Substitutions in an antibody Fv against a Sodalis flagella synthesis protein

The target is a flagella synthesis protein from Sodalis, possibly a single domain of it: MKTLETLLAAMAELLIKLEATLAQEQQLLSAGQVNAPLLHRTTETKDEQLSTLQHMNHQRQLLEQETGLQAPYESDAGLHADWEIILNHTRALQQRNQRNGLLLDVHLKLNQRGLSTMSEQRSLSRMYDPTGHASAQALLGPKFSV

The starting antibody Fv has these heavy (HC) and light (LC) variable domains: VH: EVKLEESGGGLVQPGGSMKLSCAASGFPFADFSMDWVRQSPEKGLEWVAEILPGEENPAIHYAESVKGRFTVSRDDSKSSVYLQMNSLRAEDTGIYYCSGAMFQYWGQGTLVTVSA VL: QVVLTQSPGIMSASPGEKVTITCSASSSLRYMYWFQQKPGTSPKLWIYSTSNLASGVPARFRGSGSGTSYSLTISRMEAEDAATYYCQQVNTYPLTFGGGTKLEIK

Modelled complex:
Amino acid sequence: MKTLETLLAAMAELLIKLEATLAQEQQLLSAGQVNAPLLHRTTETKDEQLSTLQHMNHQRQLLEQETGLQAPYESDAGLHADWEIILNHTRALQQRNQRNGLLLDVHLKLNQRGLSTMSEQRSLSRMYDPTGHASAQALLGPKFSV
Amino acid sequence: EVKLEESGGGLVQPGGSMKLSCAASGFPFADFSMDWVRQSPEKGLEWVAEILPGEENPAIHYAESVKGRFTVSRDDSKSSVYLQMNSLRAEDTGIYYCSGAMFQYWGQGTLVTVSA
Amino acid sequence: QVVLTQSPGIMSASPGEKVTITCSASSSLRYMYWFQQKPGTSPKLWIYSTSNLASGVPARFRGSGSGTSYSLTISRMEAEDAATYYCQQVNTYPLTFGGGTKLEIK
């Protein structure tokens, strides 16, 4: 059984890992020639982390129903502090993920060799919607604002 | 880039009043708590007040040493937080920092001197 | 209110030395925040939730602890690490800071 304390801590730890994954993704997308296999593995890791974060947020909402506590947890200084850390990290990650989507779009237009295979193009496009926006934006957006 | 800028400090006599302002930019101000923290050589860092997000009736918390004398408020349309300080005492002297999102962002501080 | 006692108040370390700063709480806490402050500047969040490094903090920093005993460790002192370090609890109101540890380079 998880408490809100342990769940918020786990969410913060996952966000730190996701920051590292997005930084690696940005580095790969900023290179002159894209390492498509490594980018693919990095985007798969990102997908898994975002899916796990979505699951944890759902668990948080269930715990809110059970305990009667609600974000932003006004009466518990510690939970409120955890929530604001998570909320701000999530906002920053949404912005970085959106920037990485734009960088990928530039590469698709300029460097056909790095992304010419159907498999590589399909895998990369699963991270972003058809307009190039981050696929996890709905999960990480206003949900956390309550 | 997140930016917090305090203003309104200066010299004031004991028993006087002063209002500090903090203008914020670079983050969604209305979604986050804002805090006032002061610093003096005698007491080091001392938390003063916190105002949580909320449109109509945001939760507010004060340090015991300032309850009844200080009032924190926020104006989300101006992305600003304020500290009204009344009945000032010599021990209120210090640098007053505005801090946001549970201490992730800090301004440069404004000096308040309470002296006869 | 929760009183935080930092130790030592002042210390010096040579480059490459391991540094440990401690923070004791008067009651049990869930986690600790740490701040770095250099002269003439505002505090910066350095470590949050006991062990998480804030953005841009070098990997030589480590936070640890639980209950009433917490520490900040620098595995190898660098000249740029000279600063005052404050612990803070945000577990219960009123929020409180430790008295600070001034870390100097030898």

The site centres on a helical stretch of the target from A77 to R91, with the preceding loop around E74 and D76 and the helical residues E5 and I16 nearby. Binder residues always carry HC or LC, while bare residue names belong to the target. Numbering is sequential along each chain and follows no antibody scheme. All structures and effects of substitutions come from a model's predictions, and none has been measured. Each variant is compared with the parent sequence, the best design up to that point.

The first variant, HC A101P, is more likely to bind, by the model. Both alanine and proline only graze E84 from this position in CDR-H3. HC F32 gains packing against R91, but HC M102 loses its contact with H80 and its backbone hydrogen bond to E84, and HC Q104 stops packing against N88. These contacts do not explain the gain. Proline restricts the backbone and may hold the loop in a useful shape. This variant becomes the parent sequence.

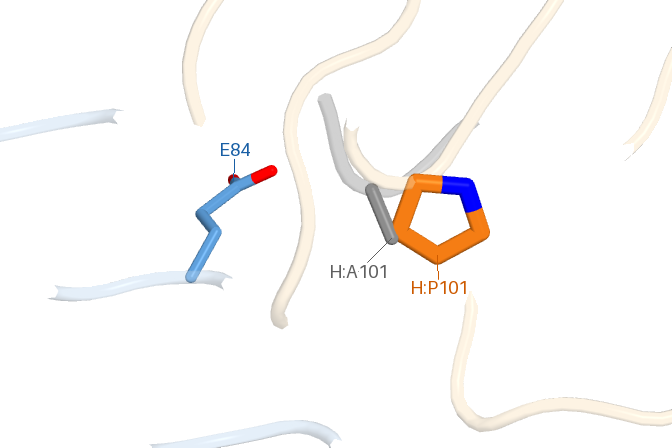
HC A101P beside E84, with the old side chain in gray, the new one in orange and target residues in blue. Only one of the repeated predictions is pictured each time, with dashes for its possible hydrogen bonds; only those that persist from model to model count as bonds in the text.

Combining LC R30G, LC Y31L and LC N91S makes binding far less likely in the model, which finds no reliable placement for the Fv. In the parent, LC R30 forms a salt bridge with E5, LC Y31 hydrogen bonds to D82, and LC N91 pairs backbone to backbone with G78. Glycine and leucine cannot supply those side-chain interactions with the acidic surface, though no single substitution can be blamed.

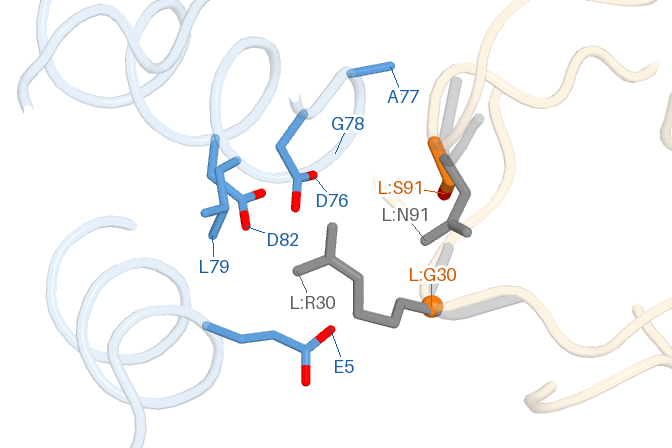
LC R30G and LC N91S laid onto the parent's pose, near E5, D76, G78 and D82.

With HC F32G, HC L52F and LC N91T, the model rates binding more likely. HC F52 in CDR-H2 keeps the leucine's contacts with E74 and H80 and also reaches P72, a natural partner for an aromatic ring. HC G32 gives up the phenylalanine's packing on E84, L87, N88 and R91, while HC M102 shifts from A81 toward I85 and N88. LC T91 retains the backbone bond to G78. The credit is shared, and all three are carried forward.

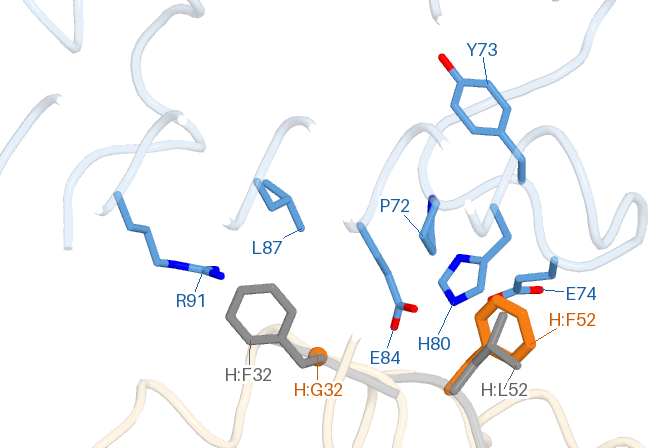
HC L52F and HC F32G, with P72, E74, H80, E84, L87 and R91.

The variant carrying HC P28T, HC M102Q and LC Y31N is less likely to bind, by the model. HC T28 loses the proline's contact with R91, and LC N31 barely reaches D82, to which the tyrosine was hydrogen bonded. HC Q102 packs on A81 and E84, but lacks the methionine's contacts with I85 and N88 and the backbone bond it makes to E84 in the current parent. A polar amide may suit this partly hydrophobic patch poorly.

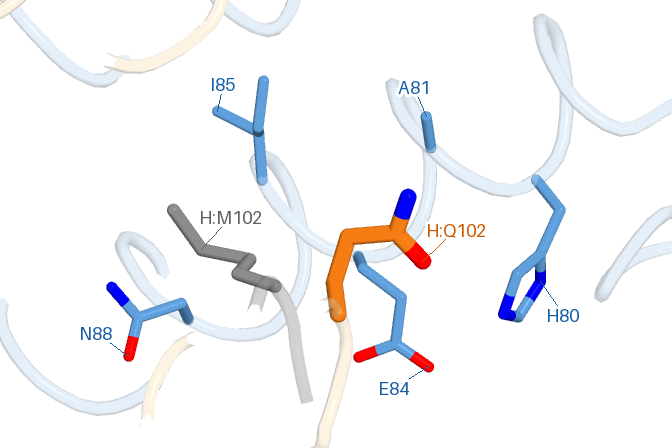
HC M102Q near H80, A81, E84, I85 and N88.

HC P28Y alone leaves the predicted likelihood of binding about the same. Tyrosine packs against R91 just as proline does, so the larger ring in CDR-H1 seems to add nothing useful. The parent sequence is kept.

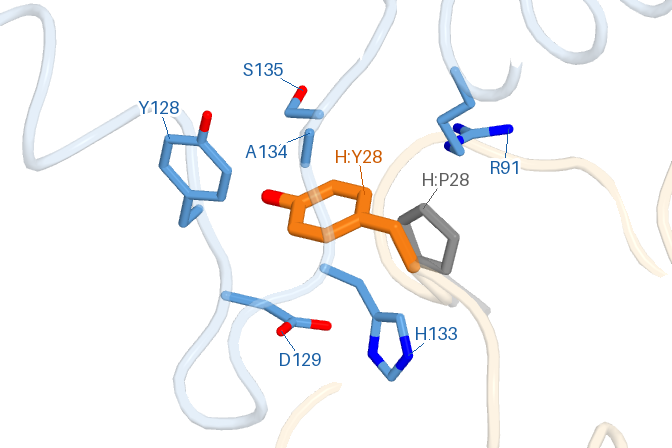
HC P28Y, with the old binder laid onto the new pose, near R91, Y128, D129 and H133.

LC Y48F likewise makes binding neither more nor less likely in the model. This framework tyrosine packs on I85 and hydrogen bonds to H89. Phenylalanine lacks the hydroxyl but packs against I16, I85 and H89, which may offset the lost bond. It is not adopted.

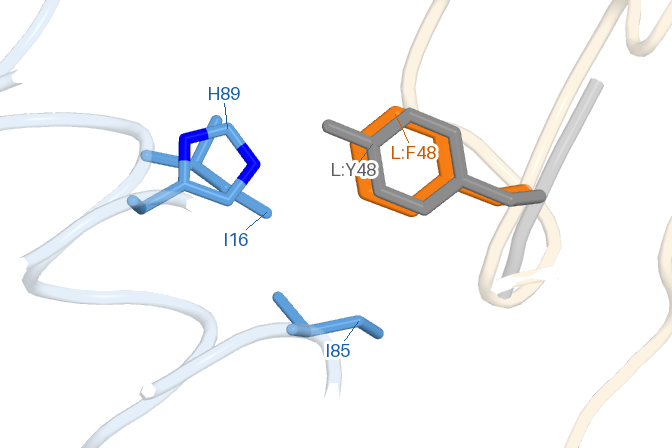
LC Y48F among I16, I85 and H89.

Together, HC G32W, HC M102L and LC Y33Q make the Fv far less likely to bind, by the model. HC W32 gains packing on R91. However, the branched HC L102 contacts A81 and I85 without the methionine's hold on E84 and N88, and LC Q33 loses the tyrosine's light touch on A81 and I85. The new contact at the edge apparently cannot make up for changes at the centre.

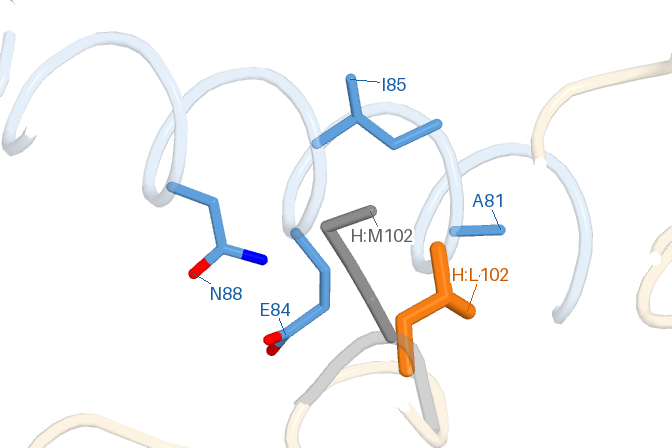
HC M102L near A81, E84, I85 and N88.

Next come HC P28N, LC Y31N and LC S51K, a combination the model finds more likely to bind. The two asparagines loosen the contacts with R91 and D82, respectively. In CDR-L2, where serine made no lasting contact, LC K51 forms a salt bridge with E13. That charge pair is a plausible source of the gain, although it is not tested alone. The result also shows that LC Y31N can be tolerated, despite appearing in an earlier, poorer variant. All three enter the parent sequence.

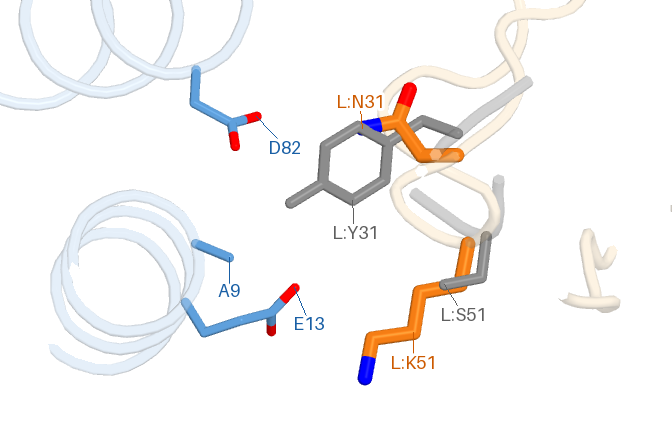
LC Y31N and LC S51K, with A9, E13 and D82.

After the single substitution LC Y33M, the Fv is far less likely to bind, and the model cannot place it with confidence. The tyrosine in CDR-L1 only brushes A81 and I85, so direct contacts hardly explain the loss. Its ring may instead support the surrounding binding surface in a way that a flexible methionine cannot.

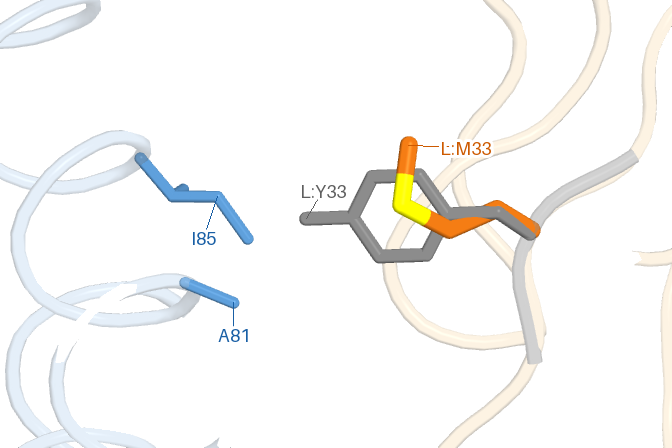
LC Y33M laid onto the parent's pose, near A81 and I85.

The model sees little change in the likelihood of binding with HC S33T, HC E50Q and LC Y48F. HC T33 keeps the serine's hydrogen bonds to H80 and E84 and adds packing on H80. HC Q50 removes a negative charge close to E84, and LC F48 again trades a hydrogen bond for packing. Meanwhile, the backbone bonds to E84 from HC 33 and HC M102 disappear. Gains and losses may cancel, and the parent sequence stands.

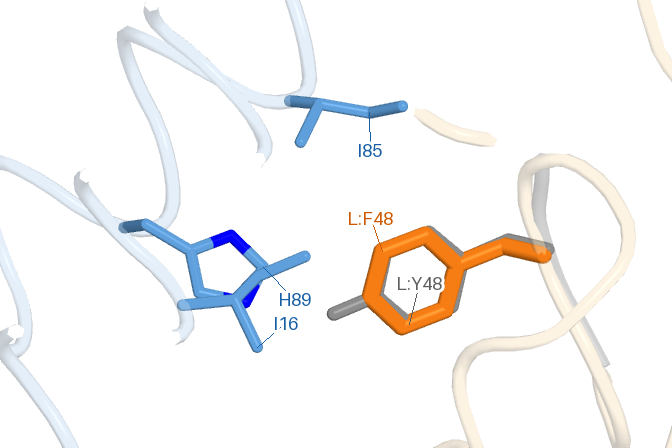
LC Y48F with I16, I85 and H89.

A variant with HC F52G, HC P101A and HC M102A is far less likely to bind, by the model, and has no dependable pose. It removes the ring that covers P72, E74 and H80, shortens the side chain lying across E84, I85 and N88, and frees the CDR-H3 backbone. Such small residues probably leave too little surface to fit against the target.

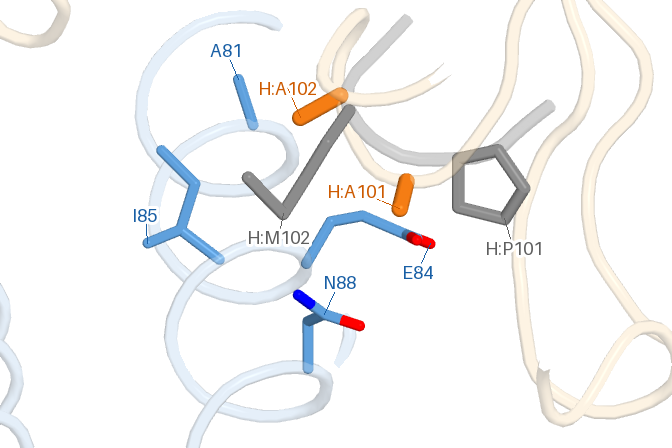
HC M102A and HC P101A near A81, E84, I85 and N88.

HC E50P, LC Y33P and LC Y93G also make binding far less likely, with no convincing modelled complex. The unfavorable charge near E84 goes, but so do the packing of LC Y93 on A77 and the ring of LC Y33. The new prolines could also distort the binder's backbone, so the cause cannot be pinned down.

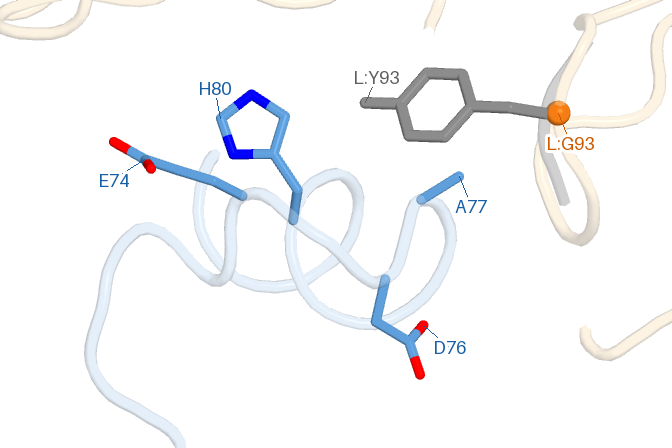
LC Y93G laid onto the parent's pose, near E74, D76, A77 and H80.

When HC P101A and HC M102A are joined by LC T91S, the Fv is again far less likely to bind, and the model settles on no trustworthy pose. HC F52 is intact this time, so its packing is not enough to rescue the design. The shared CDR-H3 substitutions are the likelier cause, though serine might also disturb the backbone pairing of LC T91 with G78.

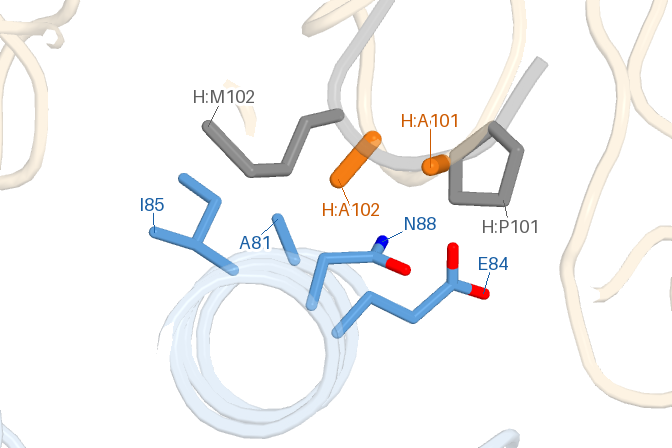
HC M102A and HC P101A, with A81, E84, I85 and N88.

The combination of HC P101K, LC Y48K and LC L95M is far less likely to bind, by the model. HC K101 puts a positive charge near R91, and LC K48 barely meets I85 and H89, where tyrosine packed and hydrogen bonded. LC M95 packs on A77, which leucine only grazed, and HC M102 picks up H80 and A81. But HC F52 loses P72, and HC S33 and HC M102 lose their backbone bonds to E84. Even on an acidic target, lysine seems to need an acidic partner within reach.

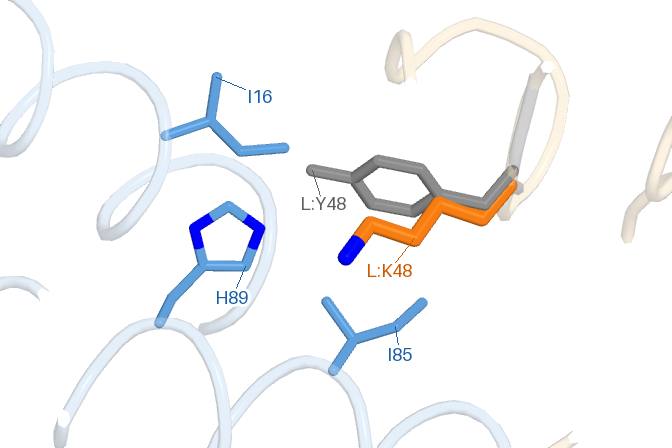
LC Y48K near I16, I85 and H89.

With LC Y33H, LC Y48F and LC Y93R, the model judges binding less likely. LC R93 still packs on A77 and adds a hydrogen bond to the backbone of E74, while LC F48 packs as it did in earlier variants. LC H33 loses the tyrosine's faint contact with A81 and I85. Since LC Y48F was neutral alone and LC Y33M was very costly, suspicion falls on the histidine, although the arginine is not cleared.

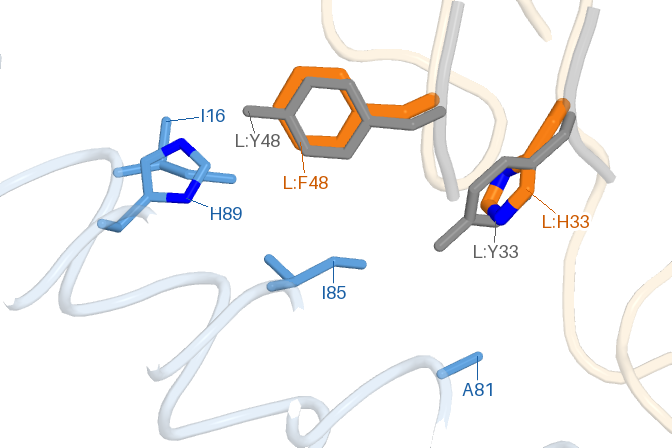
LC Y48F and LC Y33H near I16, A81, I85 and H89.

Reverting HC P101A on its own makes the Fv far less likely to bind, by the model. Either residue only grazes E84, but the neighbouring HC M102 moves off I85 and N88 toward H80 and A81 and loses its backbone bond to E84. This supports the idea that proline acts through loop shape. It could also account for much of the loss in the variants that paired this reversion with HC M102A.

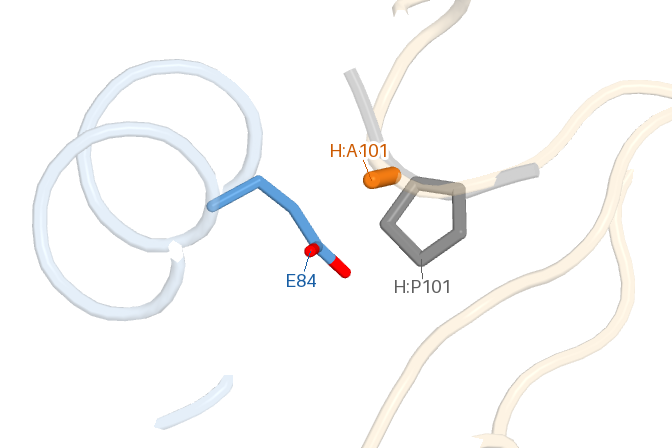
HC P101A beside E84.

The best design carries HC P28N, HC F32G, HC L52F, HC A101P, LC Y31N, LC S51K and LC N91T. It has a confidently predicted interface and, by the model, is far more likely to bind than the starting Fv: VH: EVKLEESGGGLVQPGGSMKLSCAASGFNFADGSMDWVRQSPEKGLEWVAEIFPGEENPAIHYAESVKGRFTVSRDDSKSSVYLQMNSLRAEDTGIYYCSGPMFQYWGQGTLVTVSA VL: QVVLTQSPGIMSASPGEKVTITCSASSSLRNMYWFQQKPGTSPKLWIYSTKNLASGVPARFRGSGSGTSYSLTISRMEAEDAATYYCQQVTTYPLTFGGGTKLEIK

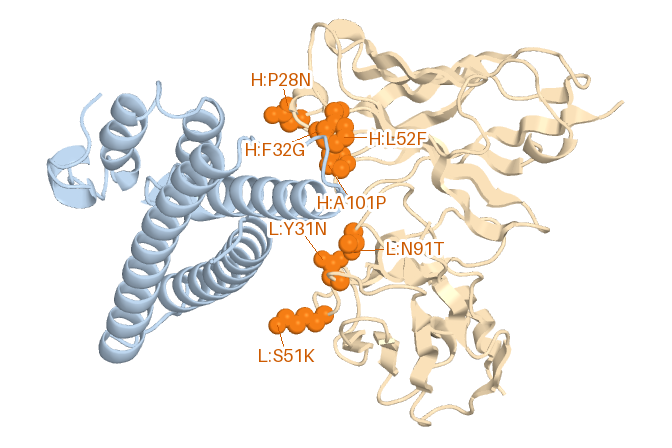
The whole final complex, with the target in pale blue, the binder in pale orange and side chains that differ from the start as orange spheres.

Against this target, the predictions favor a close fit along the central helix. That means proline at HC 101, methionine at HC 102 lying across E84, I85 and N88, a small hydroxyl side chain at HC 33 bonding to H80 and E84, and HC Q104 bonding to N88. LC V90 and LC T91 pair with G78 through their backbones. Aromatic rings suit HC 52 over P72, E74 and H80, LC 93 against A77, and LC 48 against I85 and H89, where tyrosine and phenylalanine do about equally well. Around the edge, the favored design pairs opposite charges: LC R30 with E5 and D76, LC K51 with E13, and HC D31 with R91.

The predictions argue most directly against replacing HC P101 or LC Y33, even though both hardly touch the target. With less certainty, because these changes came in combinations, they also discourage replacing HC M102, cutting contact residues down to glycine across the board, and placing lysine near R91 or against I85.